# Fitting an antibody Fv to a helix and acidic loop of a Fur regulator

This site on a Fur family transcriptional regulator from Cyanobacteriota posed a problem of mixed chemistry. A helix bearing arginines and nonpolar residues ran into an acidic loop, so a binder had to accommodate opposite charges close together while finding surface to bury. All structures and outcomes described here were predicted by a model, and none was measured.

Target sequence: MTDTLPAPSTRQRALLAALRDCGDEMSGQQLHRSLAGGPSAMGLATVYRNLRQLQQKGMVRCRHLPTGEALYAPVEQDRHHLTCVDCGETRPLDHCPIHGLSVPQDTQKDFELLFHTLEFFGLCQRCRDRQQLPS

Starting Fv: VH: QVQLQQSDAELVKPGASVKISCKASGYDTTLFLTHWVKQKPEQGLEWIGYIRISRGRTKYNEKFKGKATLTADKSSSTAYMQLNSLTSEDSAVYFCKMMQKFYWGQGTTLTVSS VL: DIVMTQSQKFMSTSLGNRVSVTCKASQNIFFGIAWFQQKPGQSPKTLIYSLDLPFSGVPDRFTGSGSGTDFTLTINNVQSEDLAEYFCQQAKSKPLTFGGGTKLEIK

Predicted starting complex, target first:
Amino acid sequence: MTDTLPAPSTRQRALLAALRDCGDEMSGQQLHRSLAGGPSAMGLATVYRNLRQLQQKGMVRCRHLPTGEALYAPVEQDRHHLTCVDCGETRPLDHCPIHGLSVPQDTQKDFELLFHTLEFFGLCQRCRDRQQLPS
Amino acid sequence: QVQLQQSDAELVKPGASVKISCKASGYDTTLFLTHWVKQKPEQGLEWIGYIRISRGRTKYNEKFKGKATLTADKSSSTAYMQLNSLTSEDSAVYFCKMMQKFYWGQGTTLTVSS
Amino acid sequence: DIVMTQSQKFMSTSLGNRVSVTCKASQNIFFGIAWFQQKPGQSPKTLIYSLDLPFSGVPDRFTGSGSGTDFTLTINNVQSEDLAEYFCQQAKSKPLTFGGGTKLEIK
Repeated sequence: MTDTLPAPSTRQRALLAALRDCGDEMSGQQLHRSLAGGPSAMGLATVYRNLRQLQQKGMVRCRHLPTGEALYAPVEQDRHHLTCVDCGETRPLDHCPIHGLSVPQDTQKDFELLFHTLEFFGLCQRCRDRQQLPS
Repeated sequence: QVQLQQSDAELVKPGASVKISCKASGYDTTLFLTHWVKQKPEQGLEWIGYIRISRGRTKYNEKFKGKATLTADKSSSTAYMQLNSLTSEDSAVYFCKMMQKFYWGQGTTLTVSS
Repeated sequence: DIVMTQSQKFMSTSLGNRVSVTCKASQNIFFGIAWFQQKPGQSPKTLIYSLDLPFSGVPDRFTGSGSGTDFTLTINNVQSEDLAEYFCQQAKSKPLTFGGGTKLEIK
């Protein structure tokens, strides 16, 4: 987080706290349930609206699994993944496997870089085994 | 009503292993992470790690890698923590915690004594 | 690792008073702090998270404040049931780390 970004609202801090405490990716529905019944409870539509605002502030990022599910995480967490294209099984990488990664100067120009992500796609053993069976 | 029920206190000898359980009732564990915390009387609280029962994903505090192993049984909504090669430094109360900051188990006291 | 320091191990007060439990982080944790209450023989209970957000069922007399590296849990109108140990915890980064605790005694 930088000092130049707007401070998050009370609702946005509640969502970010849920994400940070778990240290794992969460869907909007999981976030909605994690706050239900408490003083920070909010409707599902409000969860998605605030997640979009957190994304615009560079505090939260979203990735979509091949199954279509959207998963959210704080920007500072696990930015590099290996994901099964069939079932969506995901394994985080400990480090970025690429050294010296940058955007070419001709392309970046006046963009302010916030972060990068990296995702490898493959097939997990369970899905490889299932694909060998008659469908 | 949500409850986290931990296994009973353990008295064990140095060098042994122990497996502590944490059973959730009253909700679906596929939505939540289970964290484990160690408490020694005069040293406060230490975060051990977490497990996501539905996906089996774990994350460990580096201090506890090799000491603690986190597993889960999805069908019984139960998380487990195995502690290996026990020494007197492992004597503590161990808590499980689910659903962010909402619920703590009652604690499991482990005493390692010769 | 982020070190959380509670410099006062013990505090004593009288019913009805205001007390402040302090906590320092070894680096900026922004709003990523939580406070727990633990009564003797019991498991911890969450009071405050994300700086100043109350946990469900927590009395209004408990408030959180601070910024950057310096944080305070304030207990107004102290009641007899507030006899407990109070811990801070940072939730900014892994590993999650706790303060050493502050024991509150009530005269």

Numbering is sequential along each chain. Binder residues are marked heavy or light, and unmarked residues belong to the target. Each mutant was made from, and compared with, the best design up to that point, called the working design.

## Heavy L31K and light G32Y

Heavy L31 in CDR-H1 lay against R33, while light G32 in CDR-L1 had no stable contact. The predicted effect was positive, and both mutations were kept.

The pose shifted. Light Y32 packed against R20, heavy K31 skimmed the acidic loop, and new hydrogen bonds joined heavy L33 to D21, heavy R52 to G23 and light A91 to R20. The gain may have come from this broader reseating.

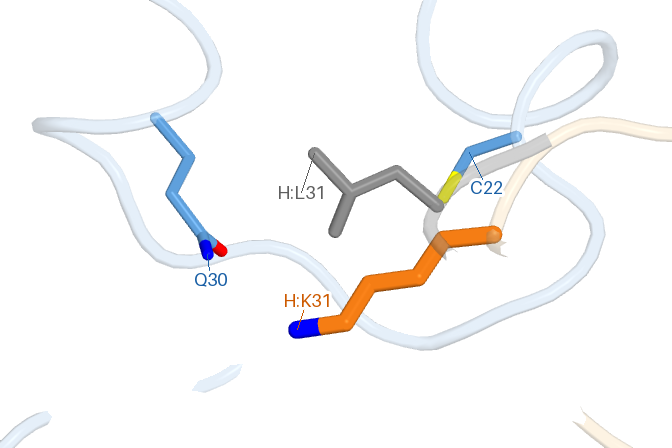
Heavy L31K is shown near target C22 and Q30 (blue), with the old side chain gray, the new one orange and the old binder laid onto the new pose. Here and below, any dashes link polar atoms that lie close in one sampled model; a bond that most other predictions lack is treated as absent in the text.

## Heavy L33S and light F31Q

Heavy L33 touched G23 and paired its backbone with that of D21. Light F31 covered P8, R13, L16 and M59. This pair had a negative predicted effect and was dropped.

In a shifted pose, heavy S33 bonded to the C22 backbone, and light Q31 reached only R13. Losing nonpolar coverage probably outweighed the new hydrogen bonds.

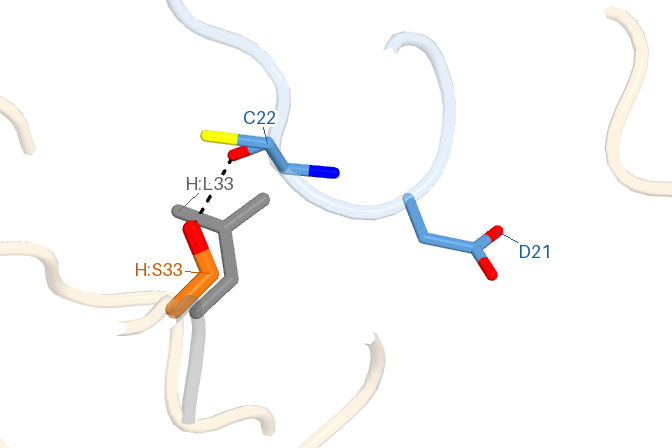
Heavy L33S is shown beside D21 and C22, with the old binder laid onto the new pose.

## Heavy M99R and light L53I

Heavy M99 in CDR-H3 rested on D21, and light L53 in CDR-L2 on T10, R13 and A14. The predicted effect was neutral, so the working design stood.

Light I53 kept the same partners. Heavy R99 formed a salt bridge with D21, perhaps offset by the cost of stripping water from both charges.

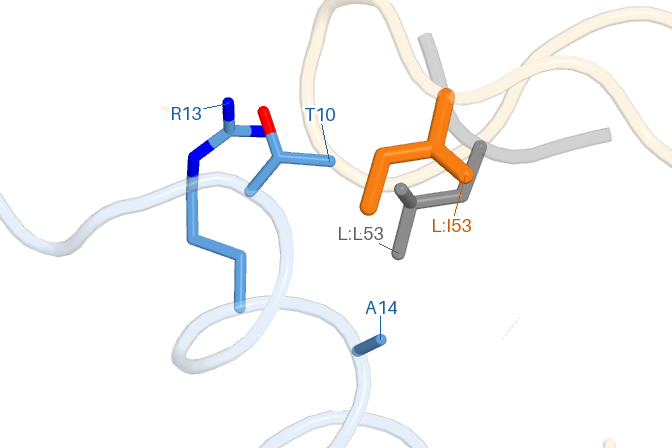
Light L53I is shown against T10, R13 and A14.

## Heavy D28L/L33K/Q100S and light L96Y

Heavy L33 and heavy Q100 bonded to D21 through their backbones, whereas heavy D28 and light L96 had no lasting partners. With a positive predicted effect, this mutant became the working design.

Heavy K33 retained the backbone pairing, lay along D21 to G23 and bonded to the R20 backbone. Heavy S100 added a side-chain bond to D21, heavy L28 met Q30, and light Y96 stayed unengaged. A closer fit around the loop may have helped, but no mutation could be credited alone.

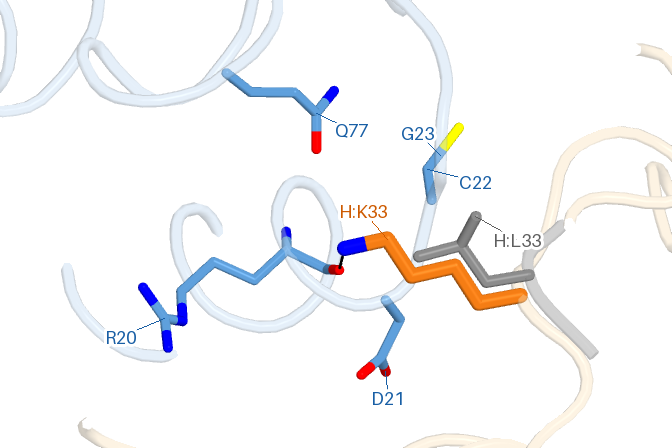
Heavy L33K is shown with R20, D21, C22 and G23.

## Heavy L28D and light F55S

Heavy L28 contacted Q30, and light F55 grazed P39. The predicted effect was negligible, and neither mutation was kept.

Heavy D28 lost Q30, while light S55 still grazed P39, suggesting that both positions were peripheral.

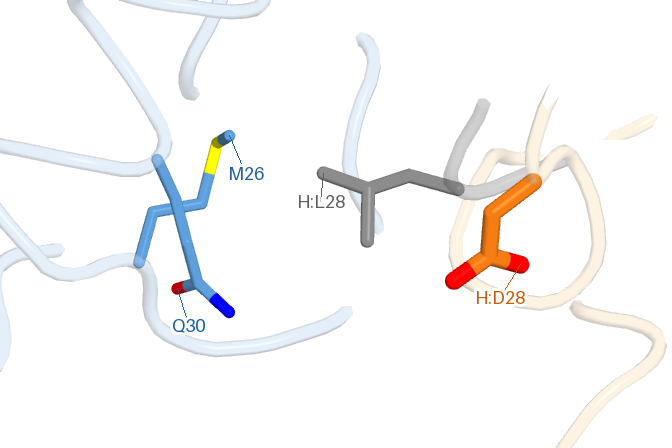
Heavy L28D is shown near M26 and Q30.

## Light Y32D/Y49L

Light Y32 lay against M1 and R20, and the framework residue light Y49 against A17. The predicted effect was strongly negative, and the mutant was discarded.

Light D32 made a salt bridge with R20, but light L49 lost A17, and the light A91 backbone released R20. Charge pairing apparently could not make up for these combined losses.

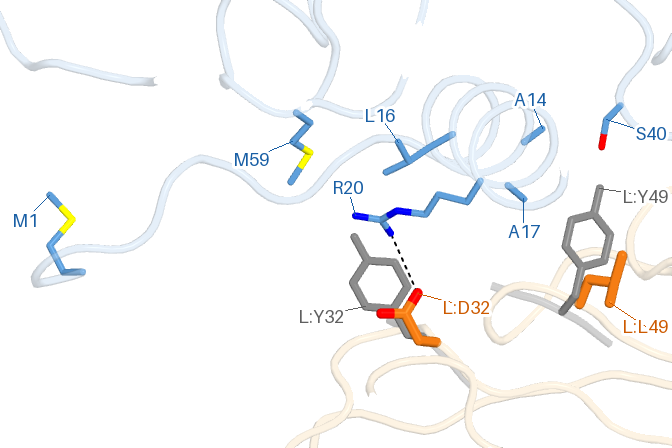
Light Y32D/Y49L is shown with target residues including M1, A17 and R20.

## Heavy L28D/R57E

Heavy L28 touched Q30, while heavy R57 in CDR-H2 formed a salt bridge with D94. A neutral predicted effect left the working design in place.

Neither acidic replacement held a contact. Heavy R55 gained a salt bridge with E25, which may have compensated.

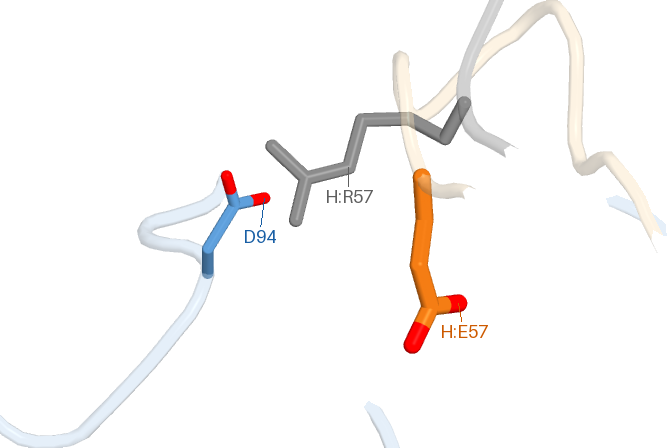
Heavy R57E is shown near D94.

## Heavy Y27D/F32G

Heavy Y27 leaned on R33 and S34, and heavy F32 on D21 and C22. Removing both rings had a negative predicted effect, so both stayed.

Heavy D27 disengaged, and although heavy G32 paired with the C22 backbone, heavy K31 lost its bonds to G23 and E25. Bulk at one or both positions probably helped to seat CDR-H1.

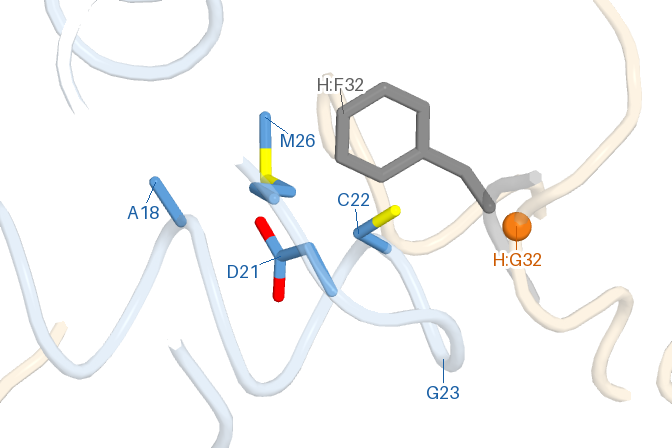
Heavy F32G is shown with A18, D21, C22 and M26.

## Heavy F32W/R57L and light N28H/Y49L

Heavy F32 contacted D21 and C22, heavy R57 paired with D94, light N28 brushed D3, and light Y49 covered A17. The predicted effect was negative, and nothing was carried forward.

Heavy W32 extended to A18, M26 and S34, but heavy L57 lost the salt bridge, and neither new light residue held a contact. Light Y49L, now present in two unfavorable mutants, was a plausible but unisolated cause.

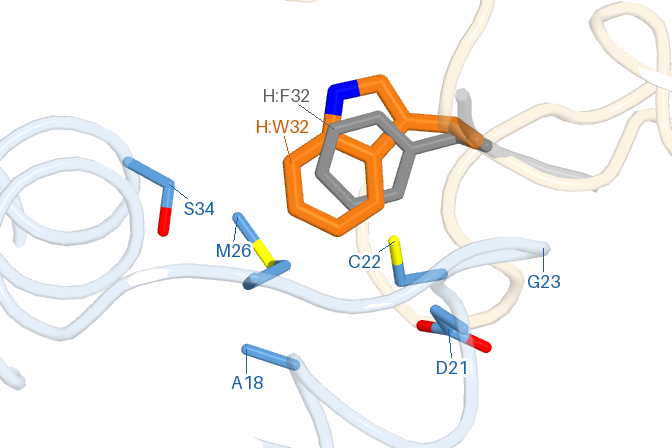
Heavy F32W is shown among A18, D21, C22, M26 and S34.

## Heavy L28R/R52K and light F31M/L53I

Heavy L28 met Q30, and heavy R52 engaged G23 and D78. Light F31 spanned P8, R13, L16 and M59, while light L53 touched T10, R13 and A14. A large negative predicted effect ruled this mutant out.

Heavy K52 and light I53 preserved their contacts, but heavy R28 lost Q30, and light M31 lost L16 and M59. Since losing Q30 had been tolerated before, the missing light-chain ring was the likelier cause.

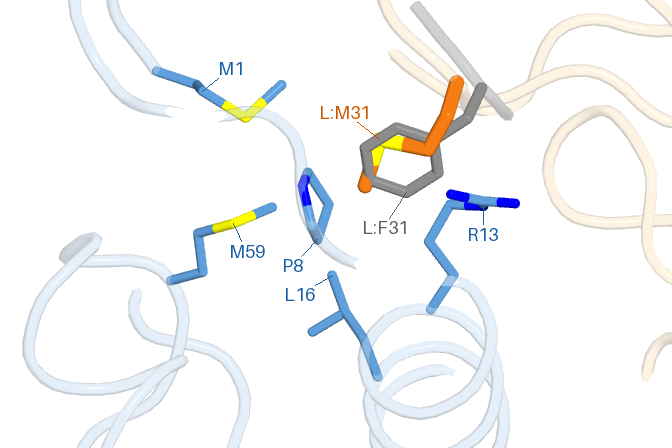
Light F31M is shown with P8, R13, L16 and M59.

## Heavy K33L and light L53I

Heavy K33 ran along R20 to G23, and light L53 sat on T10, R13 and A14. The predicted effect was neutral, and the mutations were not adopted.

Light I53 again matched leucine's contacts. Heavy L33 gave up the R20 bond but kept the loop packing and D21 backbone pairing, suggesting that the lysine's charge was dispensable.

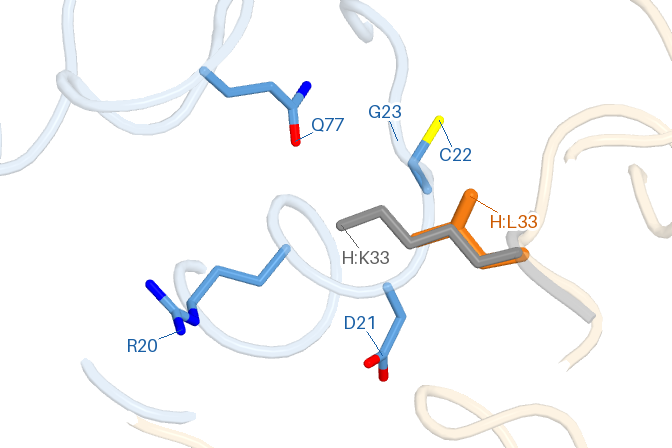
Heavy K33L is shown beside R20, D21, C22 and G23.

## Heavy Y27E/F32W and light F30M/A91G

Heavy Y27 touched R33 and S34, heavy F32 touched D21 and C22, light F30 met M1, and light A91 bonded to R20. There was little predicted effect, and the working design remained.

Heavy E27 disengaged and light M30 only brushed M59, while light G91 kept its backbone bond. Heavy W32 added M26 and S34, possibly balancing the losses.

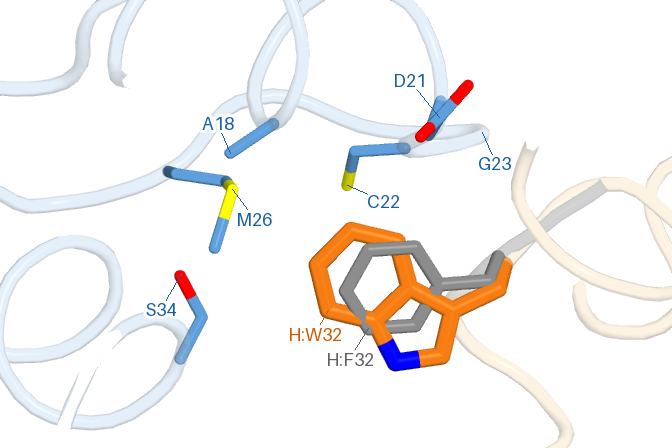
Heavy F32W is shown against D21, C22, M26 and S34.

## Heavy K101S and light Y32N

Heavy K101 rested on A18, and light Y32 on M1 and R20. The pair was neutral in predicted effect and was set aside.

Heavy S101 and light N32 only skimmed D21 and R20, respectively, and light A91 lost its R20 bond. This tolerance suggested that light Y32D/Y49L had suffered more from the added charge or from losing light Y49.

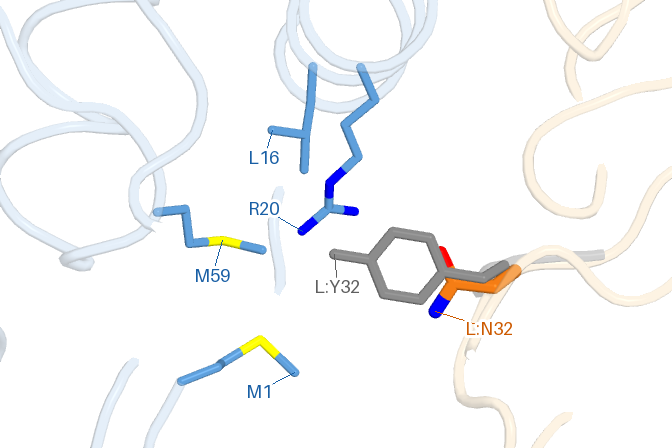
Light Y32N is shown near M1, L16, R20 and M59.

## Heavy R52Q/S54K/M99G and light A91T

Heavy R52 engaged G23 and D78, heavy S54 grazed D24, heavy M99 grazed D21, and the light A91 backbone bonded to R20. The predicted effect was positive, and all four mutations entered the working design.

Heavy K54 formed a salt bridge with D24, heavy Q52 kept only the G23 packing, and heavy G99 remained marginal. Light T91 held R20 through its backbone, now joined by light K92. Moving a positive charge toward D24 may have helped, although it was not tested alone.

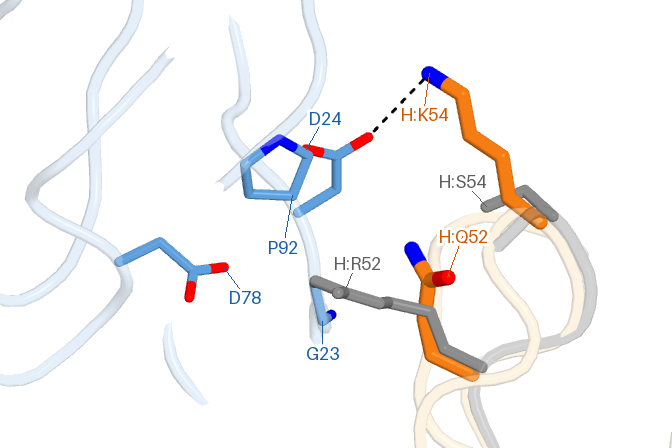
Heavy R52Q/S54K is shown with G23, D24, D78 and P92.

## Heavy S100N and light Y32Q/S56M/T91Q

Heavy S100 bonded to D21, light Y32 and light T91 held R20, and light S56 brushed P39. The predicted effect was again neutral, and no mutation was retained.

Light Q32 only grazed R20, light Q91 released it, and light M56 stayed peripheral. Heavy N100 reproduced the D21 bonds, which perhaps helped to preserve the fit.

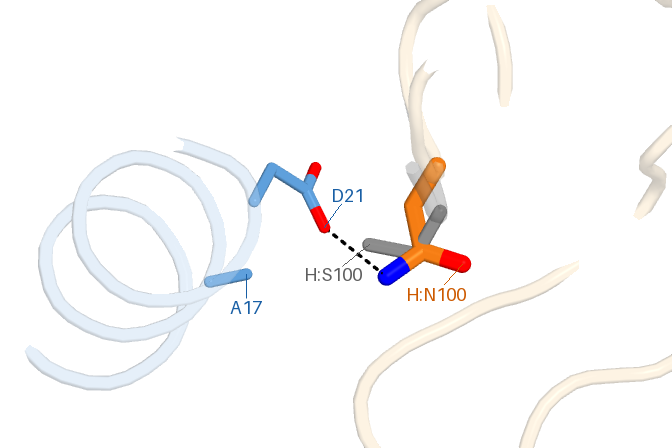
Heavy S100N is shown beside A17 and D21.

## Heavy K31T/F32M/S100G and light L51M

Heavy K31 engaged C22 to E25 and Q30, and heavy F32 covered D21, C22 and M26. Heavy S100 bonded to D21, and light L51 brushed R13. With no appreciable predicted effect, the working design stood.

Heavy T31 and heavy G100 kept only their backbone bonds, to G23 and D21 respectively. Heavy M32 still covered D21 and C22, and light M51 held no contact. The backbone bonds seemed to matter more than the side-chain contacts that were lost.

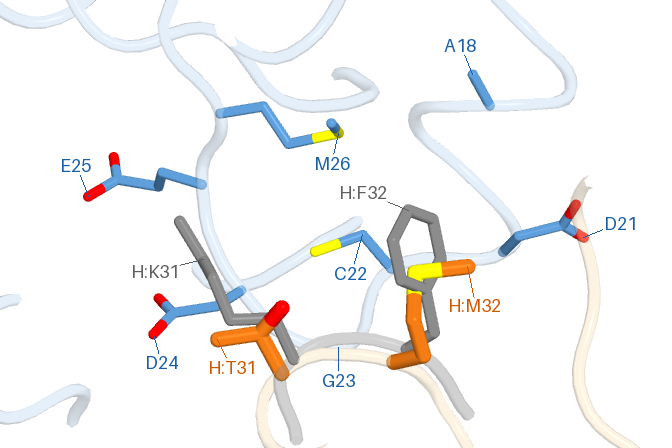
Heavy K31T/F32M is shown along target residues D21 to M26.

## The final design and what the target favored

The best design came from the heavy R52Q/S54K/M99G and light A91T mutant. Altogether it carried heavy D28L/L31K/L33K/R52Q/S54K/M99G/Q100S and light G32Y/A91T/L96Y, with a strongly positive predicted effect relative to the start.

Final Fv: VH: QVQLQQSDAELVKPGASVKISCKASGYLTTKFKTHWVKQKPEQGLEWIGYIQIKRGRTKYNEKFKGKATLTADKSSSTAYMQLNSLTSEDSAVYFCKMGSKFYWGQGTTLTVSS VL: DIVMTQSQKFMSTSLGNRVSVTCKASQNIFFYIAWFQQKPGQSPKTLIYSLDLPFSGVPDRFTGSGSGTDFTLTINNVQSEDLAEYFCQQTKSKPYTFGGGTKLEIK

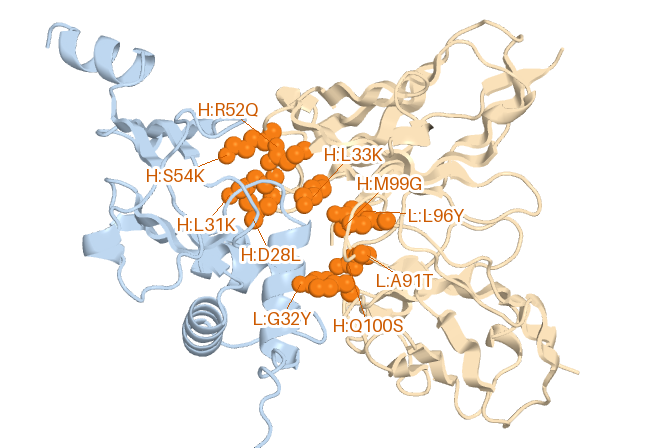
The final complex is shown with the target pale blue, the binder pale orange and the side chains that differ from the start as orange spheres.

Because mutations always came in groups, preferences at single positions remained inferences. Along the acidic loop, the predictions favored backbone bonds from heavy positions 31, 33 and 100 to G23 and D21. Supporting them were a large nonpolar residue at heavy 32, such as phenylalanine or methionine, and leucine or lysine at heavy 33. The best design also faced D24 with positive charge from heavy K54 and heavy R55.

Along the helix, the predictions favored aromatic rings, with light F31 over P8, R13, L16 and M59, and light Y49 on A17. Leucine or isoleucine suited light 53, while the salt bridge from light D52 to R13 went untested.

The changes to avoid were those seen only in unfavorable mutants, chiefly removing the ring at light 31 or light 49, glycine at heavy 32, serine at heavy 33 and aspartate at light 32. A new salt bridge did not by itself ensure better predicted binding.